# Design review of a minibinder against a Prochlorococcus TIR domain

The target was a TIR domain from Prochlorococcus.

Target sequence: MNSTNDFWLIDSNFVGVMRFYKDRDNSDKSIDYMFIEEGIIMGIHGENPPLMKTRKKIVIEEARLLWQKLLNEGWQKTNKKW

Starting binder sequence: MSEEERLKALIEEYKKAIIKQEKKIRDYMGENGSEMVPELEALIRKLEALLETFMDLKAQLKAVQAQ

In silico complex, binder last:
């Protein structure tokens, strides 16, 4: 469907995940927003869709800063896996 | 038994516990919805703890096997 623009991070313990995706239904055309979802893996190999616990909306500039902060903290880009 | 055999046995026990806990969460959500209420949060925290221990055991086994 419309999940091709999802960006995923996984923590250093391979338990926690974060999903970043653009808010496409944004009515305020002057500001781009990102949804940030935090969750945990499902399946012992991460083979099932993660269980997403929280969702927040932030401006895209703040989402880029958060992404870099998480990478600096040891989170890793992942591109799948369910 | 050896340390390797002990770790493998623990890993299997945690694998079973994780599968059971995941089922509990899916069953809870099917009966009660996906709203993040304290009861669901507690079930998820338990799964998180099981997963963290499981990952630590796998790291320990890998270290033993590399000796």
């Amino acid at each position: 469907m419309n999940s091709t623009n999802d960006f995923w991070l996984i923590d250093s313990n391979f338990v926690g995940v974060m999903r970043f995706y653009k808010d496409r239904d944004n009515s305020d055309k002057s500001i781009d927003y990102m949804f940030i979802e935090e969750g945990i893996i499902m399946g012992i190999h991460g083979e099932n869709p993660p269980l997403m616990k929280t969702r927040k909306k932030i401006v895209i500039e703040e989402a880029r800063l958060l992404w870099q902060k998480l990478l600096n903290e040891g989170w890793q880009k992942t591109n799948k896996k369910w | 038994m050896s340390e390797e055999e002990r770790l493998k046995a623990l890993i299997e026990e945690y694998k079973k516990a994780i599968i059971k806990q995941e089922k509990k969460i899916r069953d809870y959500m099917g009966e009660n919805g996906s709203e993040m209420v304290p009861e669901l949060e507690a079930l998820i925290r338990k799964l998180e703890a099981l997963l963290e221990t499981f990952m630590d055991l796998k790291a320990q086994l890998k270290a033993v096997q590399a000796q």

All structures and binding effects described here were predicted by computation, and none was measured in an experiment.

## The helix faces and the connecting loop

The first mutant combined K15I, L51I and K58H on the starting design, which served as the template (the best design so far). Binder K15, on helix 1, had rested against target I44. On helix 2, binder L51 had packed against target V15 and I41, while K58 had no lasting contact. If I had to sum up the predicted binding in two words, they would be far worse. The mutant could not be placed on the target with confidence and was dropped. A β-branched isoleucine may have fitted poorly where leucine had reached the target, but the three substitutions could not be judged separately.

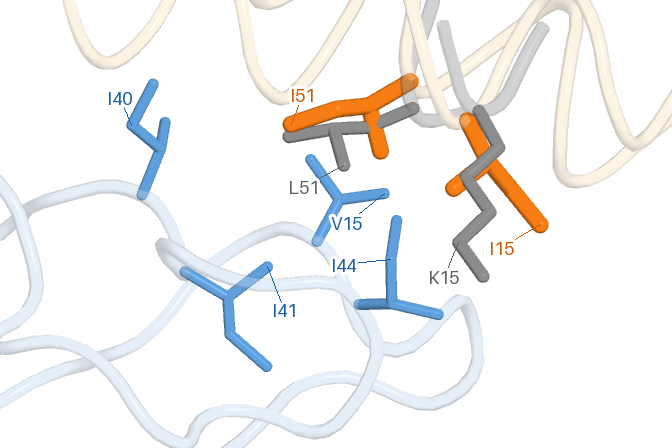
Binder L51I and K15I are shown with target V15, I40, I41 and I44, with old side chains in gray, new ones in orange and target residues in blue. Only one of the repeated predictions is pictured each time, with dashes for its possible hydrogen bonds; the description keeps to bonds found in a majority of the models.

K16S shortened a helix 1 lysine that made no consistent contact with the target. The prediction was that, if this substitution were made, the binder would bind about equally well. Serine also stayed clear of the target, which probably explained the tolerance, and the template was unchanged.

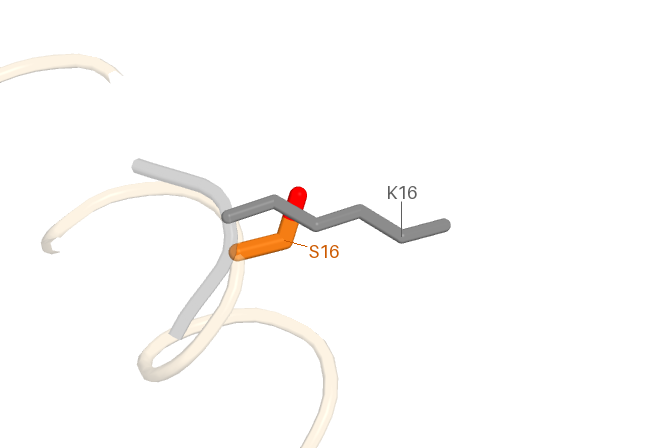
Binder K16S is shown, with no target residue near enough to be drawn.

E48W replaced a helix 2 glutamate that had lain against target I40 and formed a salt bridge with target K53. With tryptophan in place, predicted binding was far weaker than for the template, and no reliable bound arrangement emerged. Tryptophan cannot pair with lysine as a carboxylate does, and its large ring may also have crowded the target's strands. E48 was retained.

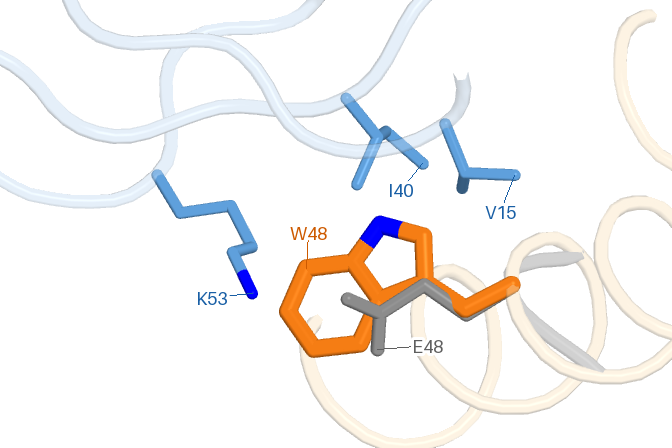
Binder E48W is shown with target V15, I40 and K53, with the mutant laid onto the template's pose.

E35K reversed a charge in the binder's loop, where the glutamate had no regular partner on the target. Computed binding after the substitution was about the same. The lysine found no partner either, suggesting that charge mattered little there, and it was not carried forward.

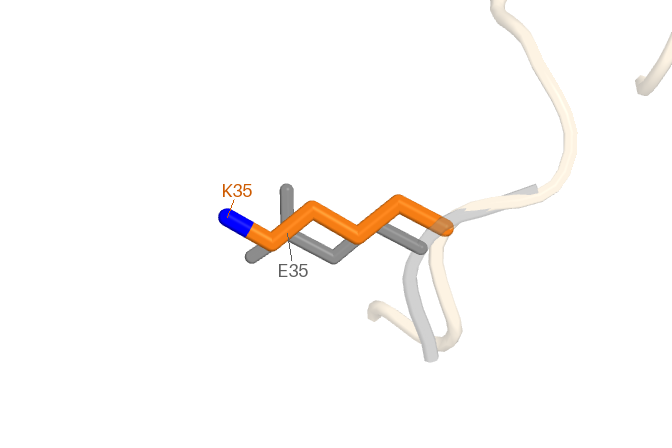
Binder E35K is shown, with no target residue within drawing range.

## Around target M42 and the neighbouring strands

R26M, L47F and L51M were made together. Binder R26 on helix 1 had only grazed target M42, while on helix 2, L47 had sat against target I40 and binder L51 against target V15 and I41. In short, the predicted result was much worse. No dependable complex was obtained, and the template stood. All three new residues were hydrophobic, so a mismatch of shape, perhaps from the bulkier phenylalanine, was a plausible cause, although none was tested alone.

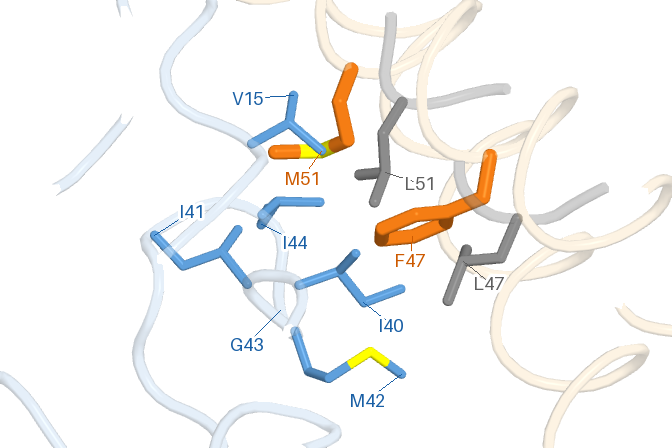
Binder L47F and L51M are shown with target V15 and the stretch from I40 to I44.

R26Y put an aromatic ring in place of the same arginine at the edge of target M42. If this substitution were made, the binder was expected to bind better. Y26 packed against target M42, and contacts also appeared elsewhere, between binder M29 and target L51 and between binder L47 and target M42. The ring probably offered methionine a broader, less mobile surface than arginine had, helping nearby side chains settle. This mutant became the template.

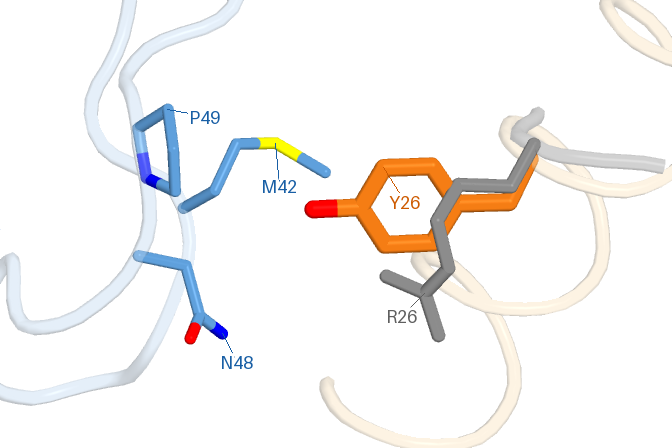
Binder R26Y is shown with target M42, N48 and P49.

The next mutant carried Y26I, M29W and M55L. Binder Y26 had covered target M42, M29 had met target L51, and M55 on helix 2 had brushed target N13, F14, V15, I41 and I44. With these substitutions in place, modelled binding was much weaker than for the template. The binder's position became uncertain, and the set was discarded. Losing the ring at 26 or adding bulk at 29 could have been responsible, and a cost from M55L could not be excluded.

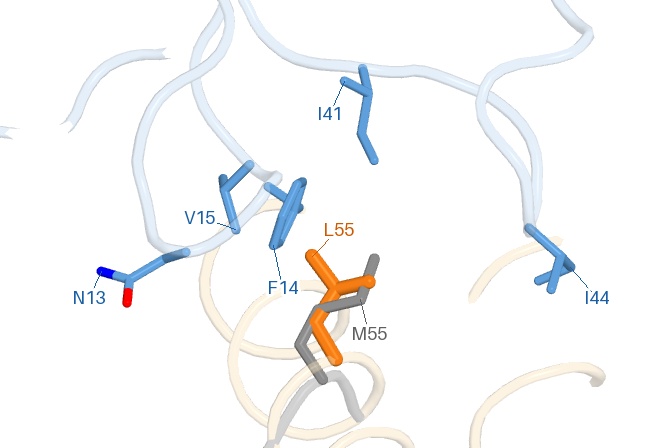
Binder M55L is shown with target N13, F14, V15, I41 and I44.

E22V, I25L and Y26N altered a short stretch of helix 1. Binder E22 and Y26 had both leaned on target M42, with E22 also hydrogen bonding to the backbone of target G43, while I25 had just reached target L51. Binding after these substitutions was predicted to be far weaker, and none was kept. There was no trustworthy pose to inspect. Valine cannot make a side-chain hydrogen bond and asparagine offers little surface to methionine, so the combination likely loosened the hold on this target loop.

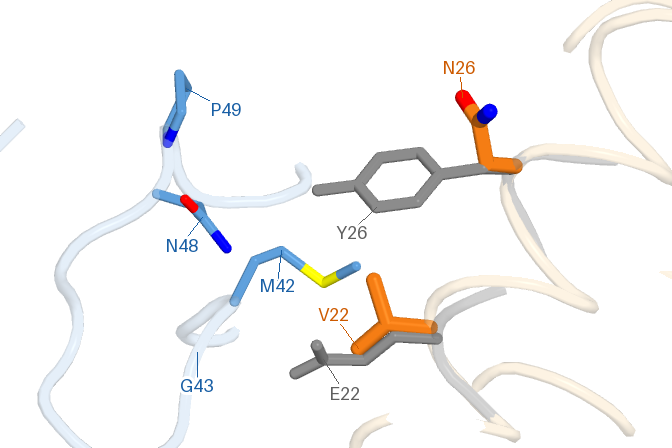
Binder E22V and Y26N are shown with target M42, G43, N48 and P49, with the mutant laid onto the template's pose.

## The margins of the site and the target's D11 to V15 loop

M55N exchanged the binder methionine that had skimmed target N13, F14, V15, I41 and I44 for a short amide. Summed up in a word, the prediction was worse. N55 hydrogen bonded to the backbone of target N13, but binder I44 lost its contact with target K53, and binder L51 lost its contact with target I41. The new bond apparently did not repay the lost packing along helix 2, so M55 stayed.

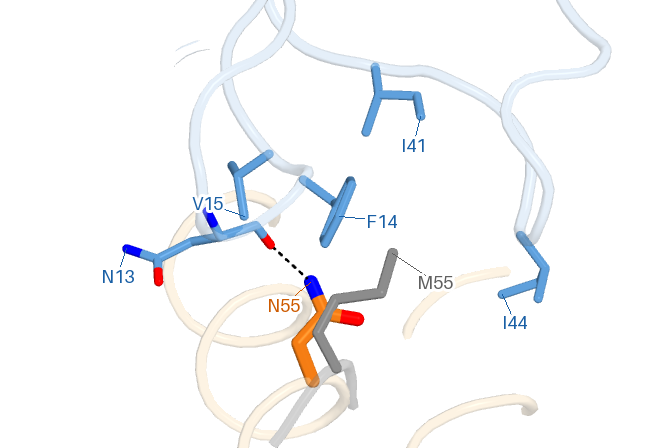
Binder M55N is shown with target N13, F14, V15, I41 and I44.

I25D placed a carboxylate on helix 1, where isoleucine had made only glancing contact with target L51. If it were made, the calculations indicated, the binder would bind far worse. The binder took a different pose, in which D25 had no stable contact with the target. Aspartate is costly to shield from water and is a poor helix former, so it may have disturbed either the interface or the binder's own fold. The template kept I25.

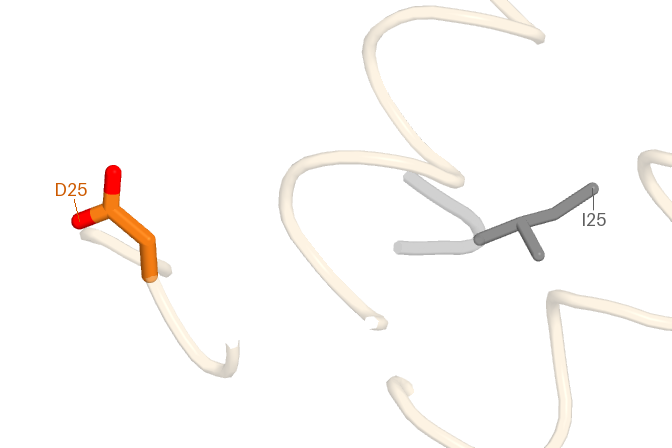
Binder I25D is shown with the old binder laid onto the new pose and no target residue close enough to be drawn.

R45D reversed the charge of a helix 2 residue that had no persistent contact with the target. With aspartate in place, predicted binding was stronger than for the template. D45 made no persistent contact either, so the contacts did not explain the gain. One possibility was a more favorable charge environment for target K53, which lay against the neighbouring binder I44 and E48. The mutant became the new template.

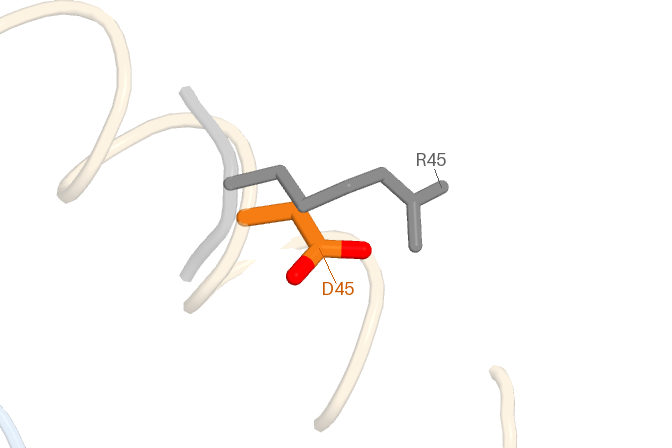
Binder R45D is shown, with no target residue near enough to appear.

K15R, A42T and E52Y followed as a group. In the template, binder K15 lay against target I44, A42 on helix 2 had no settled contact, and E52 on the same helix rested on target V15. Binding after the three substitutions was computed to be stronger. R15 kept the contact with target I44 and T42 remained unengaged, while Y52 hydrogen bonded to target D11 and packed against target N13 and V15. Tyrosine, offering both a ring and a hydroxyl to this partly polar loop, was the likeliest contributor, but its effect was not isolated. All three passed into the template.

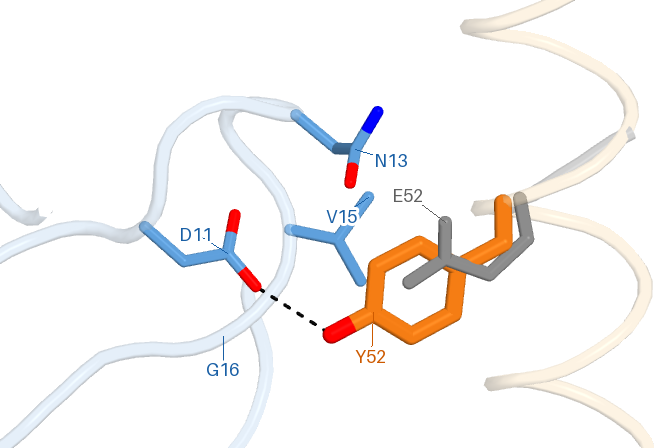
Binder E52Y is shown with target D11, N13, V15 and G16.

Another mutant joined Y14F and E41I, at binder positions without steady target contacts, to Y52R, which replaced the tyrosine facing target D11, N13 and V15. My one-word summary of the predicted effect would be neutral. R52 formed a salt bridge with target D11 and still met target V15, though it no longer packed against N13. Binder D45 also gained a salt bridge with target K53. The ion pairs may have offset the loss of the ring, but the template was not replaced.

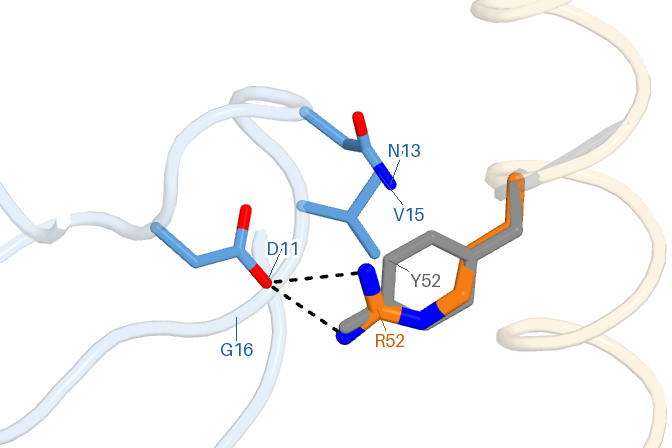
Binder Y52R is shown with target D11, N13, V15 and G16.

## Side chains facing target V15, I40 to I44, and K53

I18A, E48D and L51S each shortened a binder side chain. I18 on helix 1 had pressed against target I44, E48 had engaged target I40 and K53, and binder L51 had covered target V15 and I41. If all three were made, the binder was predicted to bind much worse. No convincing bound structure resulted, and the mutant was set aside. Alanine and serine probably removed too much nonpolar surface, and aspartate may have lacked the reach of glutamate, though their separate costs were unknown.

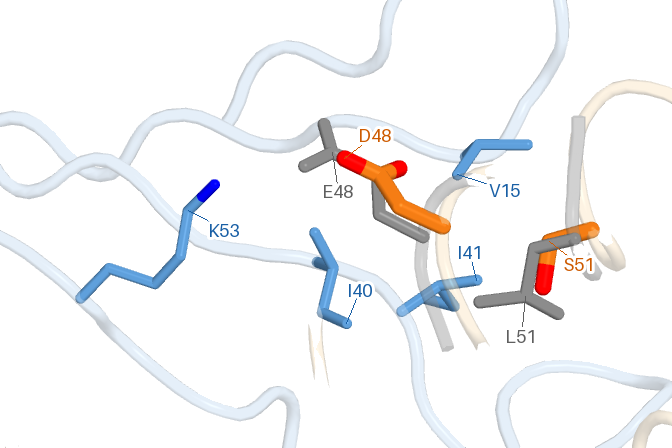
Binder L51S and E48D are shown with target V15, I40, I41 and K53.

E22R reversed the charge of the helix 1 glutamate that had lain along target M42 and bonded to the backbone of target G43. With arginine in place, expected binding was far weaker than for the template. R22 still touched target M42, hydrogen bonded to its backbone and formed a salt bridge with target E47. However, the bond to target G43 was gone, and binder R15 and I18 both lost their packing against target I44. Swapping a hydrogen bond acceptor for a longer donor seemed to have shifted helix 1 relative to this loop, and E22 was kept.

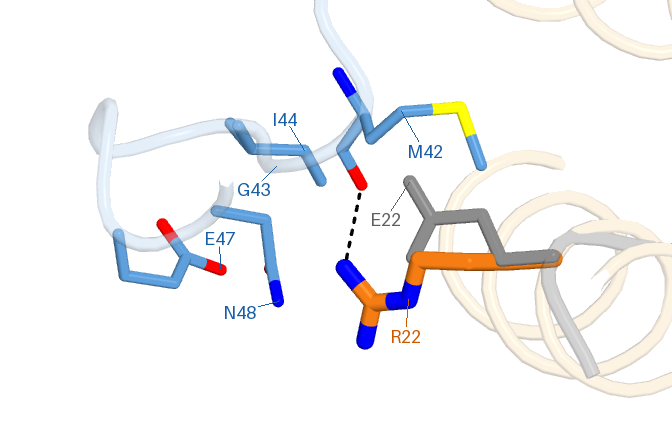
Binder E22R is shown with target M42, G43, I44, E47 and N48.

M55Q introduced an amide of similar length to the binder methionine, which in this template packed against target V15. Predicted binding after the substitution was weaker. Q55 made only faint contact with target N13, F14 and V15, and was not adopted. Together with M55N, this suggested that the position needed methionine's nonpolar character and that length alone was not enough.

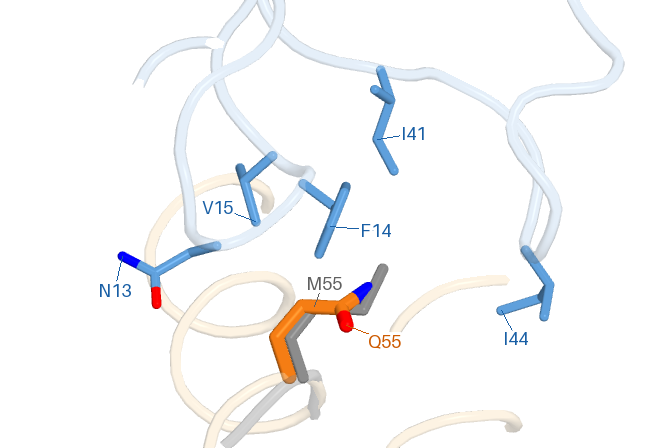
Binder M55Q is shown with target N13, F14, V15, I41 and I44.

M36I changed the binder loop residue that had rested on target K53. In a word, the modelled effect was neutral. Isoleucine made the same contact, presumably because either hydrophobic side chain could lie along the aliphatic part of the lysine. The template kept M36.

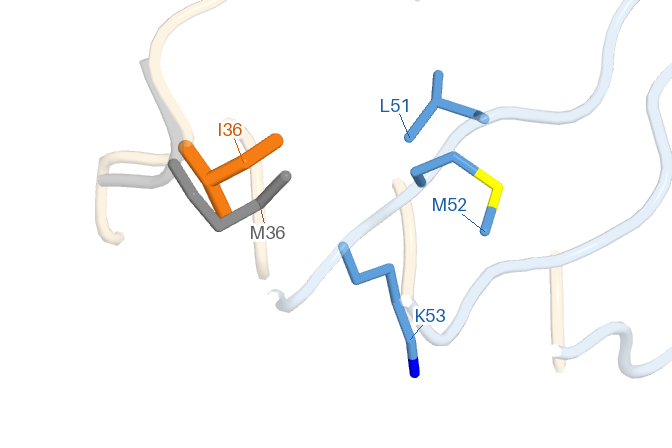
Binder M36I is shown with target L51, M52 and K53.

I18V, I44V and Y52R were combined in one mutant. Binder I18 had contacted target I44, binder I44 had contacted target L51 and K53, and Y52 had faced target D11, N13 and V15. If these substitutions were made, the binder was expected to bind about as well as the template. V18 still reached target I44, V44 packed against target I40, L51 and K53, and R52 again paired with target D11 while touching V15. Valine appeared to preserve enough of isoleucine's branched hydrophobic surface, but the mutant was not carried forward.

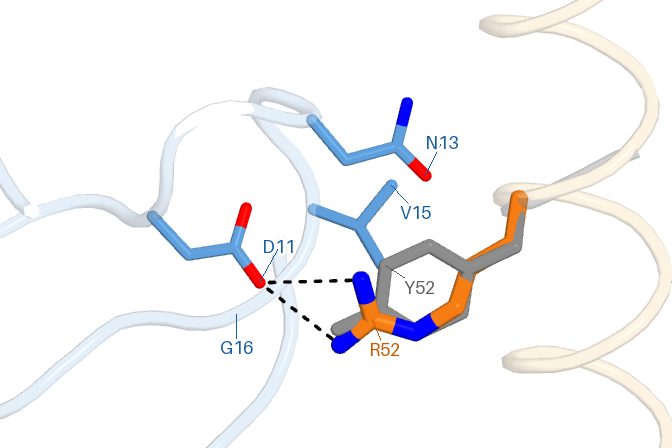
Binder Y52R is shown beside target D11, N13, V15 and G16.

## The whole interface

The best design overall carried K15R, R26Y, A42T, R45D and E52Y. Its predicted binding was far better than that of the starting design, and its interface was modelled with confidence.

Final binder sequence: MSEEERLKALIEEYRKAIIKQEKKIYDYMGENGSEMVPELETLIDKLEALLYTFMDLKAQLKAVQAQ

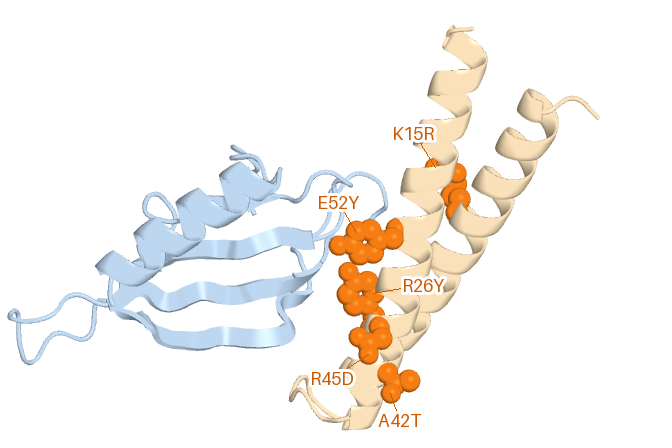
The final complex is shown with the target in pale blue, the binder in pale orange and the side chains that differ from the start as orange spheres.

The predictions favored a binder that covered the target's hydrophobic V15, I40, I41, M42 and I44 and placed specific polar groups around them. On helix 1, this meant R15 and a branched aliphatic residue at 18 against target I44, glutamate at 22 for the backbone of target G43, and tyrosine at 26 over target M42. On helix 2, it meant leucines at 47 and 51, F54 against target I44, methionine at 55 beside target V15, and tyrosine or arginine at 52 facing target D11. Target K53 was best served by hydrophobic residues at binder 36 and 44, glutamate at 48 and aspartate nearby at 45.

The predictions disfavored arginine at binder 22, aspartate at 25, tryptophan at 48 and amides at 55, even where a new hydrogen bond or salt bridge formed. Every mutant that altered binder L47 or L51 also fared far worse, though always alongside other substitutions, so both leucines were safest left in place.